Target, a histidine kinase (possibly a single domain) from unclassified Caldilineaceae: MDRDQLIARKERVQREILLLQRQISSANMNPAGNSAKRQKKQIRGLEAKLERLMAEEGDLRIQIDKAPVEED

Starting binder, a nanobody: QVQLVESGGGSVQAGGSLRLSCAASGSISSFNAMGWYRQAPGKQRELVAAIFSDDYTNYADFVKGRFTISRDNAKNTVYLQMNSLKPEDTAVYYCKASLGVLFFRDDPDNYWGQGTQVTVSS

The two are predicted to dock like this:
């Protein structure tokens, strides 16, 4: 994957991270009453996905720093 | 080390307004999220409002329309403007900030202030 493709993917991952943070925020602000246990499980799933995306974003940053300027 | 210091609390009559401030020792733009929690005596600490690095804001339903969270990067400060205050808003208000992504959990990248008392009398 060339450097421009890595940059484009990193930007997509960053956008997904931002959207996911909004989902997690909304779920925490207004927890469901009778389904609080299910909502807590859903939030933990979203947080796990967020951690994976943050790891991917960090790895892409390292790959971009190491990538040749012209091509792969 | 990150330090957060709240101010602006106090006593006010119902219907009144207060503005809480939270001064950060680091650059406020470095935080992925900042927000306010509150805790009344004998109750659990509850989330009130949050602001994110892209300026997205979210509010608990019990304060929507009355409270506004904002930040001023030049002063390294986040604010909570509290209007139309009710006796039920009486609590200690805590500022929270995160350098990480797990703002809503206990995490080493999350920091708390000491809290500021807000008392609303009828």
């Amino acid at each position: 994957m060339d450097r421009d493709q890595l940059i484009a993917r990193k930007e997509r991952v960053q956008r997904e991270i931002l959207l996911l943070q909004r989902q997690i925020s909304s779920a925490n602000m207004n927890p469901a009453g009778n389904s609080a246990k299910r909502q807590k499980k859903q939030i933990r799933g979203l947080e796990a996905k967020l951690e994976r995306l943050m790891a991917e974003e960090g790895d892409l940053r390292i790959q971009i720093d190491k990538a040749p300027v012209e091509e792969d | 080390q990150v330090q957060l210091v709240e101010s602006g609390g106090g006593s006010v009559q119902a219907g009144g307004s207060l503005r809480l401030s939270c001064a950060a020792s680091g650059s406020i733009s470095s935080f992925n999220a900042m927000g306010w929690y509150r805790q009344a005596p004998g109750k659990q600490r509850e989330l009130v409002a949050a602001i994110f690095s892209d300026d997205y804001t979210n509010y608990a339903d019990f304060v929507k329309g009355r409270f506004t969270i904002s930040r001023d990067n030049a002063k390294n400060t986040v604010y909570l403007q509290m209007n139309s205050l009710k006796p039920e808003d009486t609590a200690v208000y805590y500022c929270k900030a995160s350098l990480g992504v797990l703002f809503f959990r206990d995490d080493p990248d999350n920091y708390w202030g000491q809290g500021t008392q807000v008392t609303v009398s009828s």

The site was largely helical. The binder's CDR2 loop and nearby framework lay along target residues L18 to N30, while CDR3 reached from target I24 across to E47, L50, E51 and M54. Residues are numbered sequentially along each chain, not by an antibody scheme.

All structures and binding outcomes here were computed, and none was measured. Each variant was built on the best design so far, called the template.

## Variant 1: N58V and F104N

N58V and F104N were evaluated together. In CDR2, N58 had hydrogen-bonded to target S25 and S26 and touched M29; in CDR3, F104 had covered target I24, S25 and N28. This binder was predicted to bind far more weakly than the template. No reliable pose emerged, and either the lost hydrogen bonds or the lost hydrophobic cover could have been responsible.

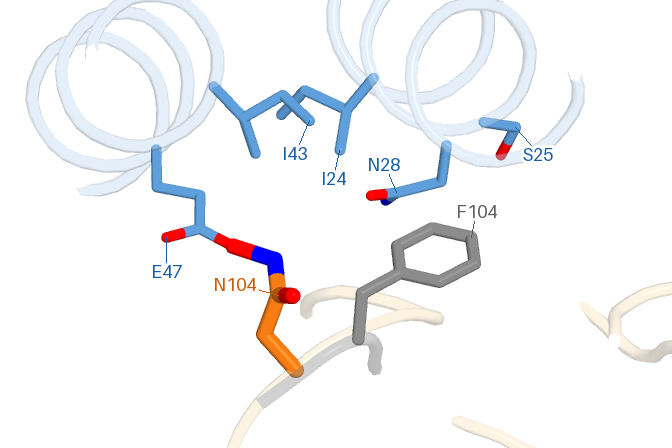
F104N beside target I24, S25 and N28, with the old side chain gray, the new one orange and target residues blue. These views use one predicted model apiece and draw its polar contacts as dashes; the discussion ignores those that don't recur across predictions.

## Variant 2: N32L and A50Y

N32, in CDR1, had no stable target contact, and A50, in CDR2, only grazed target M29. Were N32L and A50Y adopted, the prediction ran, the target would be held more weakly. The binder could not be placed with confidence. Tyrosine may have crowded the interface, though its effect was not isolated.

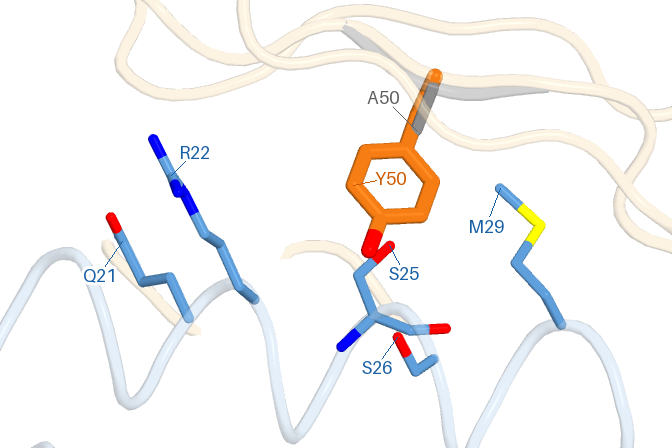
A50Y laid onto the earlier pose, near target S25, S26 and M29.

## Variant 3: V101H

V101, in CDR3, had rested against target L50 and M54. Carrying V101H, the design was predicted to be a stronger binder than the template. Histidine kept both contacts, reached target I17 and gained a backbone hydrogen bond with Q21, suggesting that the larger ring better spanned the site. This became the template.

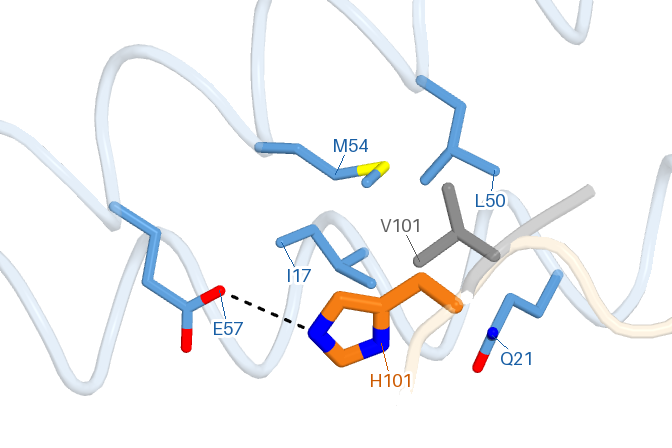
V101H among target I17, Q21, L50 and M54.

## Variant 4: F52H and L102R

F52H and L102R were evaluated next. F52, in CDR2, had lain against target Q21 and S25, while L102, in CDR3, now only brushed target L50. This binder was computed to bind more strongly than the template.

H52 hydrogen-bonded to target S25, and R102 formed a salt bridge with target E51 and leaned on M54, although binder N58 lost both hydrogen bonds. The new charge pair plausibly helped, but neither replacement was tested alone. Both were carried forward.

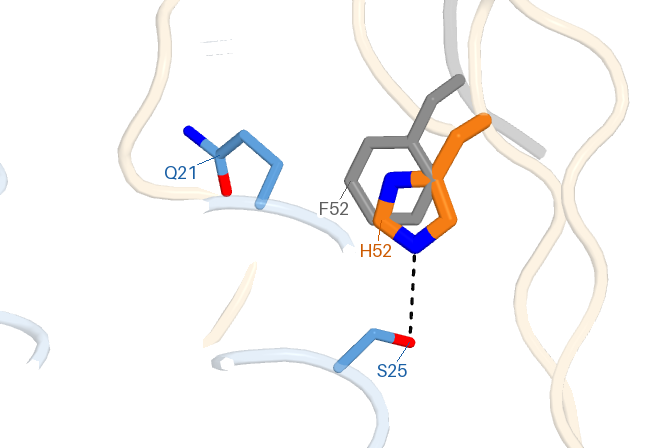
F52H beside target Q21 and S25.

## Variant 5: Y56G

Y56, in CDR2, had packed against target R22. With Y56G adopted, the target was expected to be held more weakly. Glycine scarcely reached R22, and neighbouring contacts shifted. An aromatic ring suits arginine's flat, charged end, and losing that pairing was the likely cost.

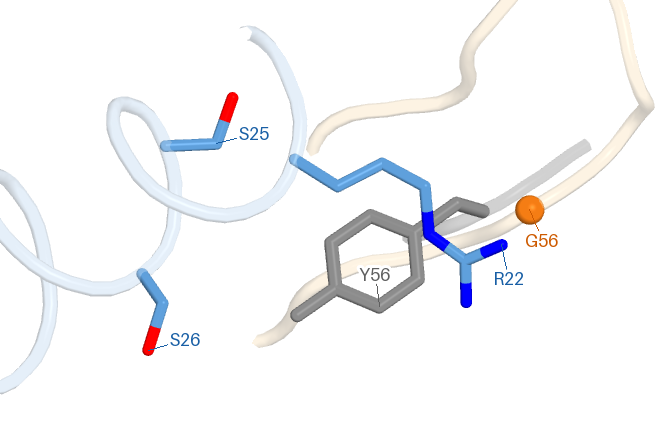
Y56G beside target R22, S25 and S26.

## Variant 6: D54N and N58S

In CDR2, D54 had formed a salt bridge with target R22 and touched L18, while N58 met target M29. Carrying D54N and N58S, the design was modelled as a far weaker binder than the template. It had no dependable pose. Removing the charge opposite R22 was one possible cause, confounded here by the second replacement.

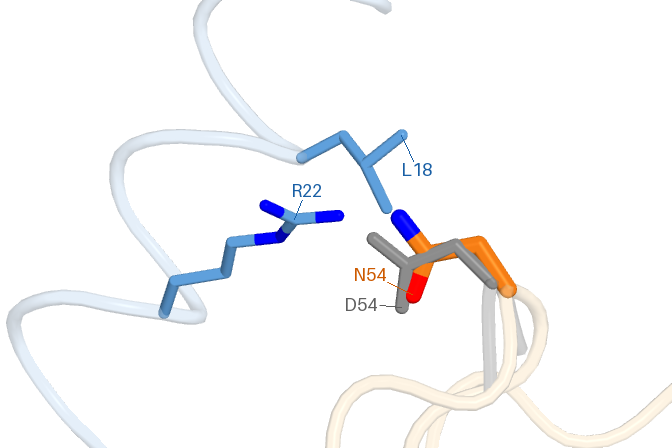
D54N laid onto the earlier pose, near target L18 and R22.

## Variant 7: Y56E

Y56E was evaluated, putting an acid where the binder's ring had met target R22. Predicted binding was far weaker than the template's, and no trustworthy pose was found. An opposite charge near the arginine was apparently no substitute for an aromatic face.

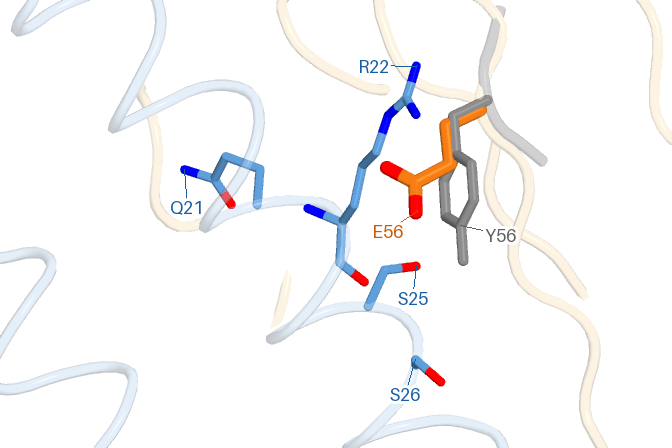
Y56E laid onto the earlier pose, near target R22, S25 and S26.

## Variant 8: R102T

Binder R102 had paired with target E51 and lain against M54. Were R102T adopted, the modelling indicated, the target would be held far more weakly. Threonine made no lasting contact, and new contacts between binder H101 and target Q21 did not compensate. The position seemed to need arginine's reach, its charge or both.

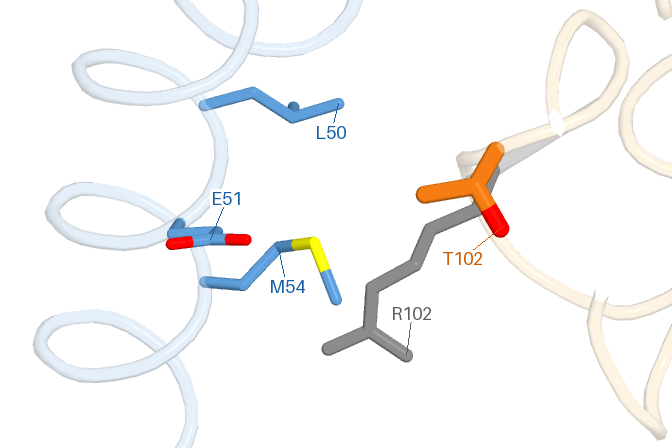
R102T beside target L50, E51 and M54.

## Variant 9: Y59R and R105Y

Y59, in CDR2, had skimmed target M29, while R105, in CDR3, formed salt bridges with target E47 and E51. Carrying Y59R and R105Y, the design was expected to be a weaker binder than the template. R59 only grazed target M29 and N30, Y105 hydrogen-bonded to target E47, and binder R102 slipped off target M54. Trading two salt bridges for a hydrogen bond may have hurt, though Y59R could also have contributed.

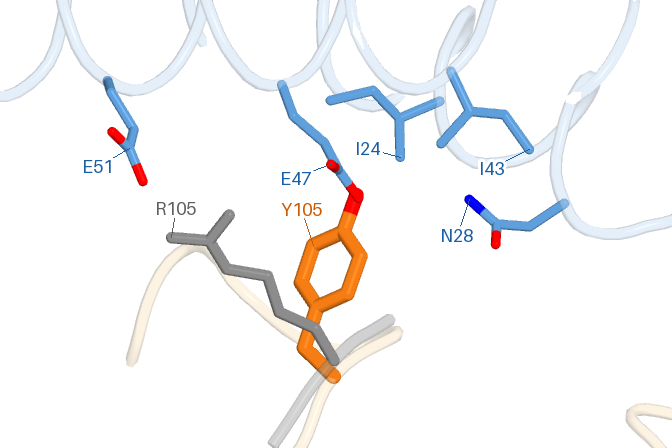
R105Y beside target E47 and E51.

## Variant 10: F104I and R105G

F104I and R105G were evaluated together in CDR3. F104 had covered target I24, S25 and N28, and R105 had paired with target E47 and E51. This binder was predicted to bind more weakly than the template. Isoleucine retained all three partners, whereas glycine kept none. That pointed toward the lost arginine without isolating it.

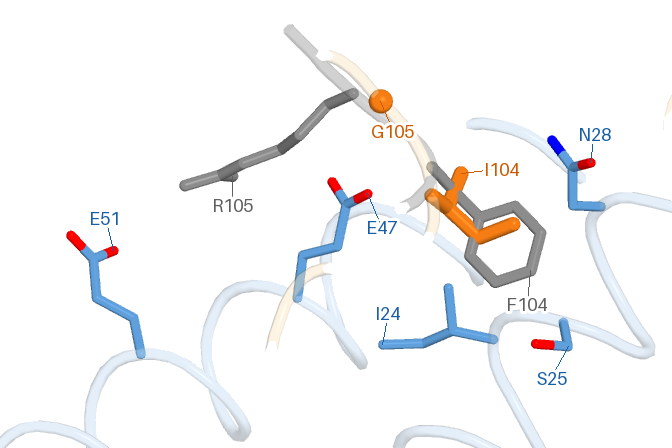
F104I and R105G near target I24, S25, N28, E47 and E51.

## Variant 11: D54N

Binder D54 had touched target L18 and paired with R22. With D54N alone adopted, the computed hold on the target was far weaker. The binder found no convincing pose. Because asparagine keeps roughly the shape of aspartate, the missing negative charge was the likeliest explanation.

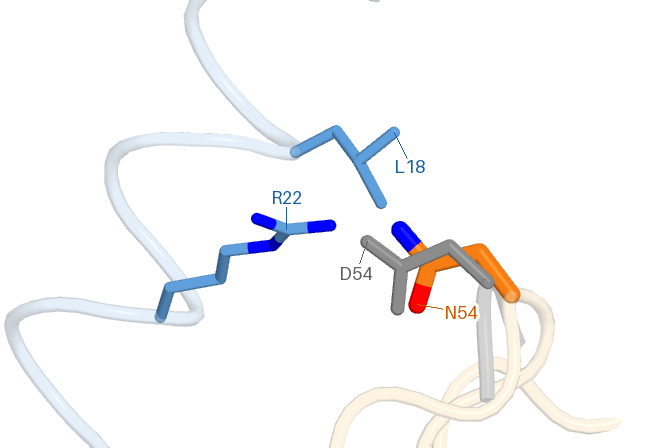
D54N overlaid on the earlier pose, beside target L18 and R22.

## Variant 12: Y56N

The ring of binder Y56 had rested on target R22. Carrying Y56N, the design was predicted to be a far weaker binder than the template. Its placement was uncertain. A small amide presumably could not replace the ring, though the contacts did not explain why glycine had cost less.

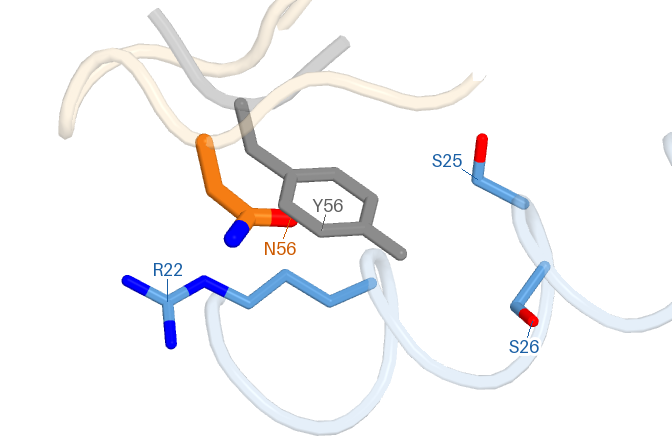
Y56N beside target R22, S25 and S26.

## Variant 13: Y56T and F104L

Y56T and F104L were evaluated, removing one binder ring from target R22 and another from target I24, S25 and N28. This binder was computed to bind far more weakly than the template. No reliable pose remained. Earlier replacements of Y56 made threonine the likelier cause, but the two effects were not separated.

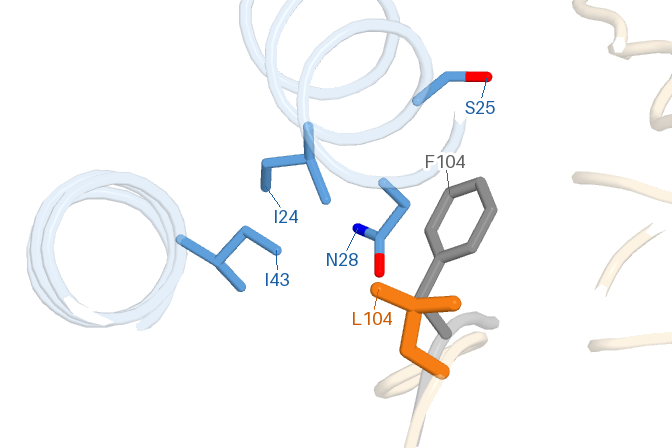
F104L laid onto the earlier pose, near target I24, S25 and N28.

## Variant 14: N58L and H101T

Binder N58 had touched target M29, and binder H101 had sat among target I17, L50 and M54, with a backbone hydrogen bond to Q21. Were N58L and H101T adopted, the predicted hold on the target would be far weaker. The pose changed, putting L58 on target M54 and T101 against target I62, Q63 and K66. The pair apparently no longer supported the original fit.

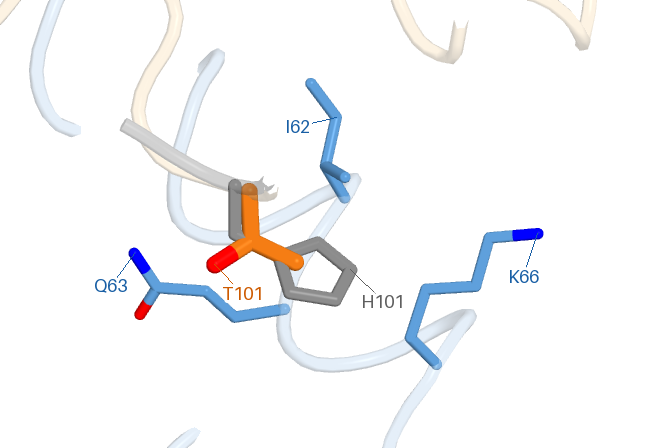
H101T near target I62, Q63 and K66, with the old binder laid onto the new pose.

## Variant 15: R105H

Binder R105 had bridged to target E47 and E51. Carrying R105H, the design was modelled as a far weaker binder than the template. Histidine hydrogen-bonded to E47, and further hydrogen bonds appeared elsewhere, but both salt bridges vanished. A shorter, mostly neutral side chain probably suited this acidic patch poorly.

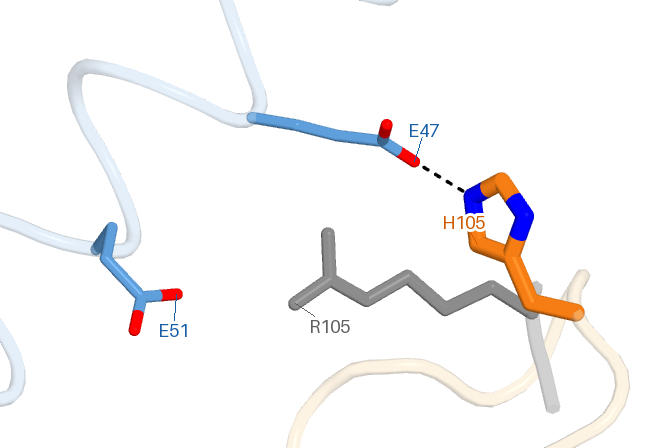
R105H beside target E47 and E51.

## Variant 16: H52F and F104L

H52F and F104L were evaluated together. Binder H52 had hydrogen-bonded to target S25, and binder F104 had covered target I24, S25 and N28. This binder was predicted to bind more strongly than the template.

The restored F52 spread across target Q21, R22 and S25, while L104 kept target I24 and N28. Binder N58 gained hydrogen bonds to target S25 and the R22 backbone, and binder A60 met target M29. In exchange, binder H101 lost its backbone bond to target Q21, and binder R105 its bridge to target E51. A better seated CDR2 may have outweighed those losses, through either replacement. Both entered the template.

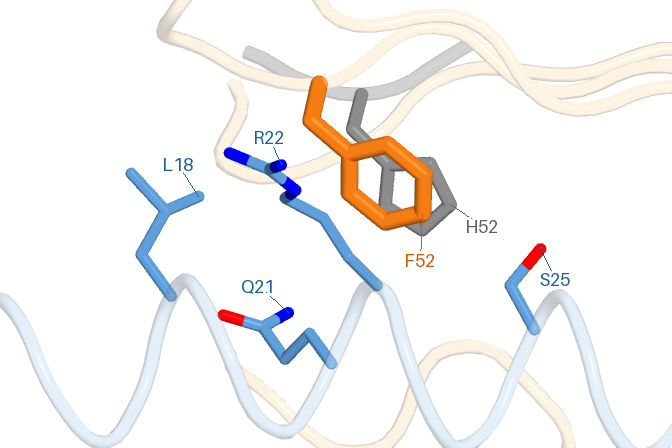
H52F beside target L18, Q21, R22 and S25.

## Variant 17: H101V and R102L

In CDR3, H101 had touched target I17 and M54 and hydrogen-bonded to Q21, while R102 paired with target E51. With H101V and R102L restoring the starting residues, the target was expected to be held far more weakly. No dependable pose emerged, perhaps because neither hydrophobic side chain could supply those polar interactions.

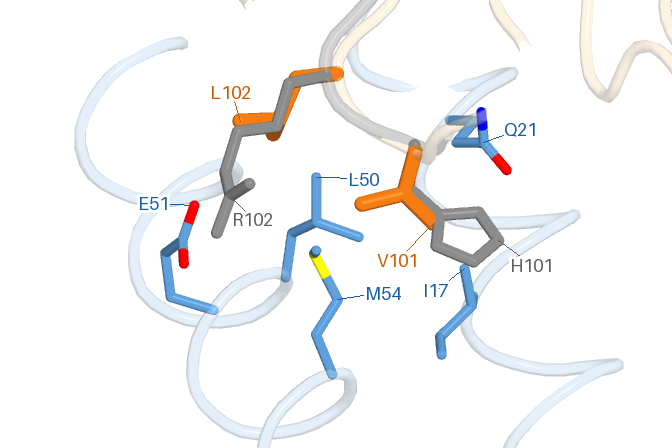
H101V and R102L laid onto the earlier pose, near target I17, Q21, E51 and M54.

## Variant 18: D54E and Y59K

In CDR2, D54 had engaged target L18 and R22, and Y59 had made a backbone hydrogen bond with target N30. Carrying D54E and Y59K, the design was predicted to be a far weaker binder than the template. It could not be placed reliably. Glutamate's extra length may have misplaced the charge, or lysine may have disturbed the loop.

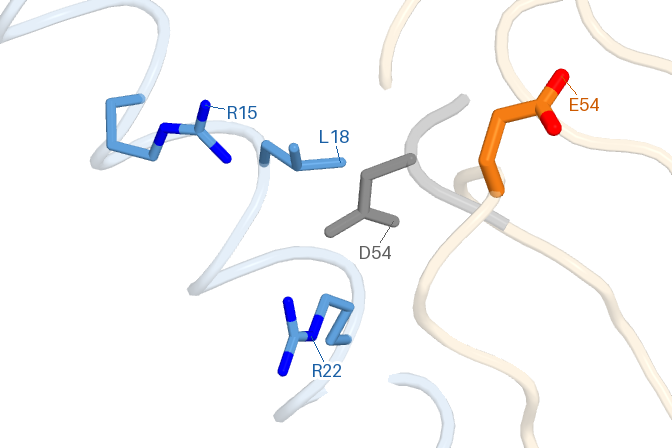
D54E laid onto the earlier pose, near target R15, L18 and R22.

## The resulting design

The best design was variant 16: QVQLVESGGGSVQAGGSLRLSCAASGSISSFNAMGWYRQAPGKQRELVAAIFSDDYTNYADFVKGRFTISRDNAKNTVYLQMNSLKPEDTAVYYCKASLGHRFLRDDPDNYWGQGTQVTVSS

It differed from the start by V101H, L102R and F104L, position 52 having returned to phenylalanine. Its predicted binding was far stronger than the starting design's, and its interface was modelled with confidence.

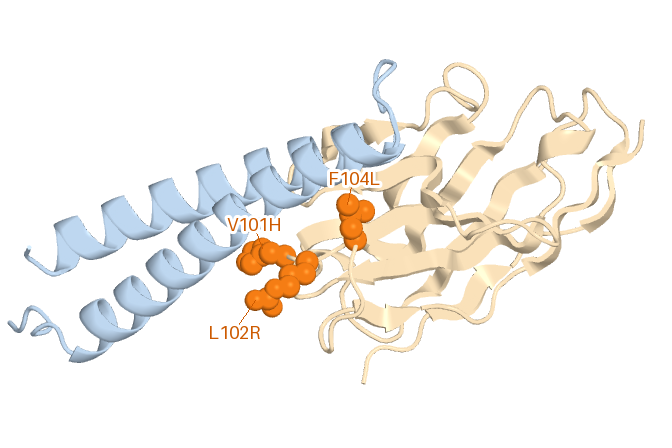
The final complex, with the target pale blue, the binder pale orange and side chains changed from the start as orange spheres.

In CDR2, the predictions favored surrounding target R22 with a short acid at binder position 54 and an aromatic ring at 56. Binder F52 and N58 added packing and hydrogen bonds around target S25, though neither was varied alone.

In CDR3, they favored histidine at 101, spanning target I17, Q21 and M54, and long, positive side chains at 102 and 105, facing target E51 and E47. Position 104 appeared to suit a hydrophobic residue against target I24, but leucine's own contribution was never isolated.

The predictions argued against neutralizing binder D54, removing the Y56 ring, or exchanging R102 or R105 for a shorter, uncharged residue, even when new hydrogen bonds appeared in return.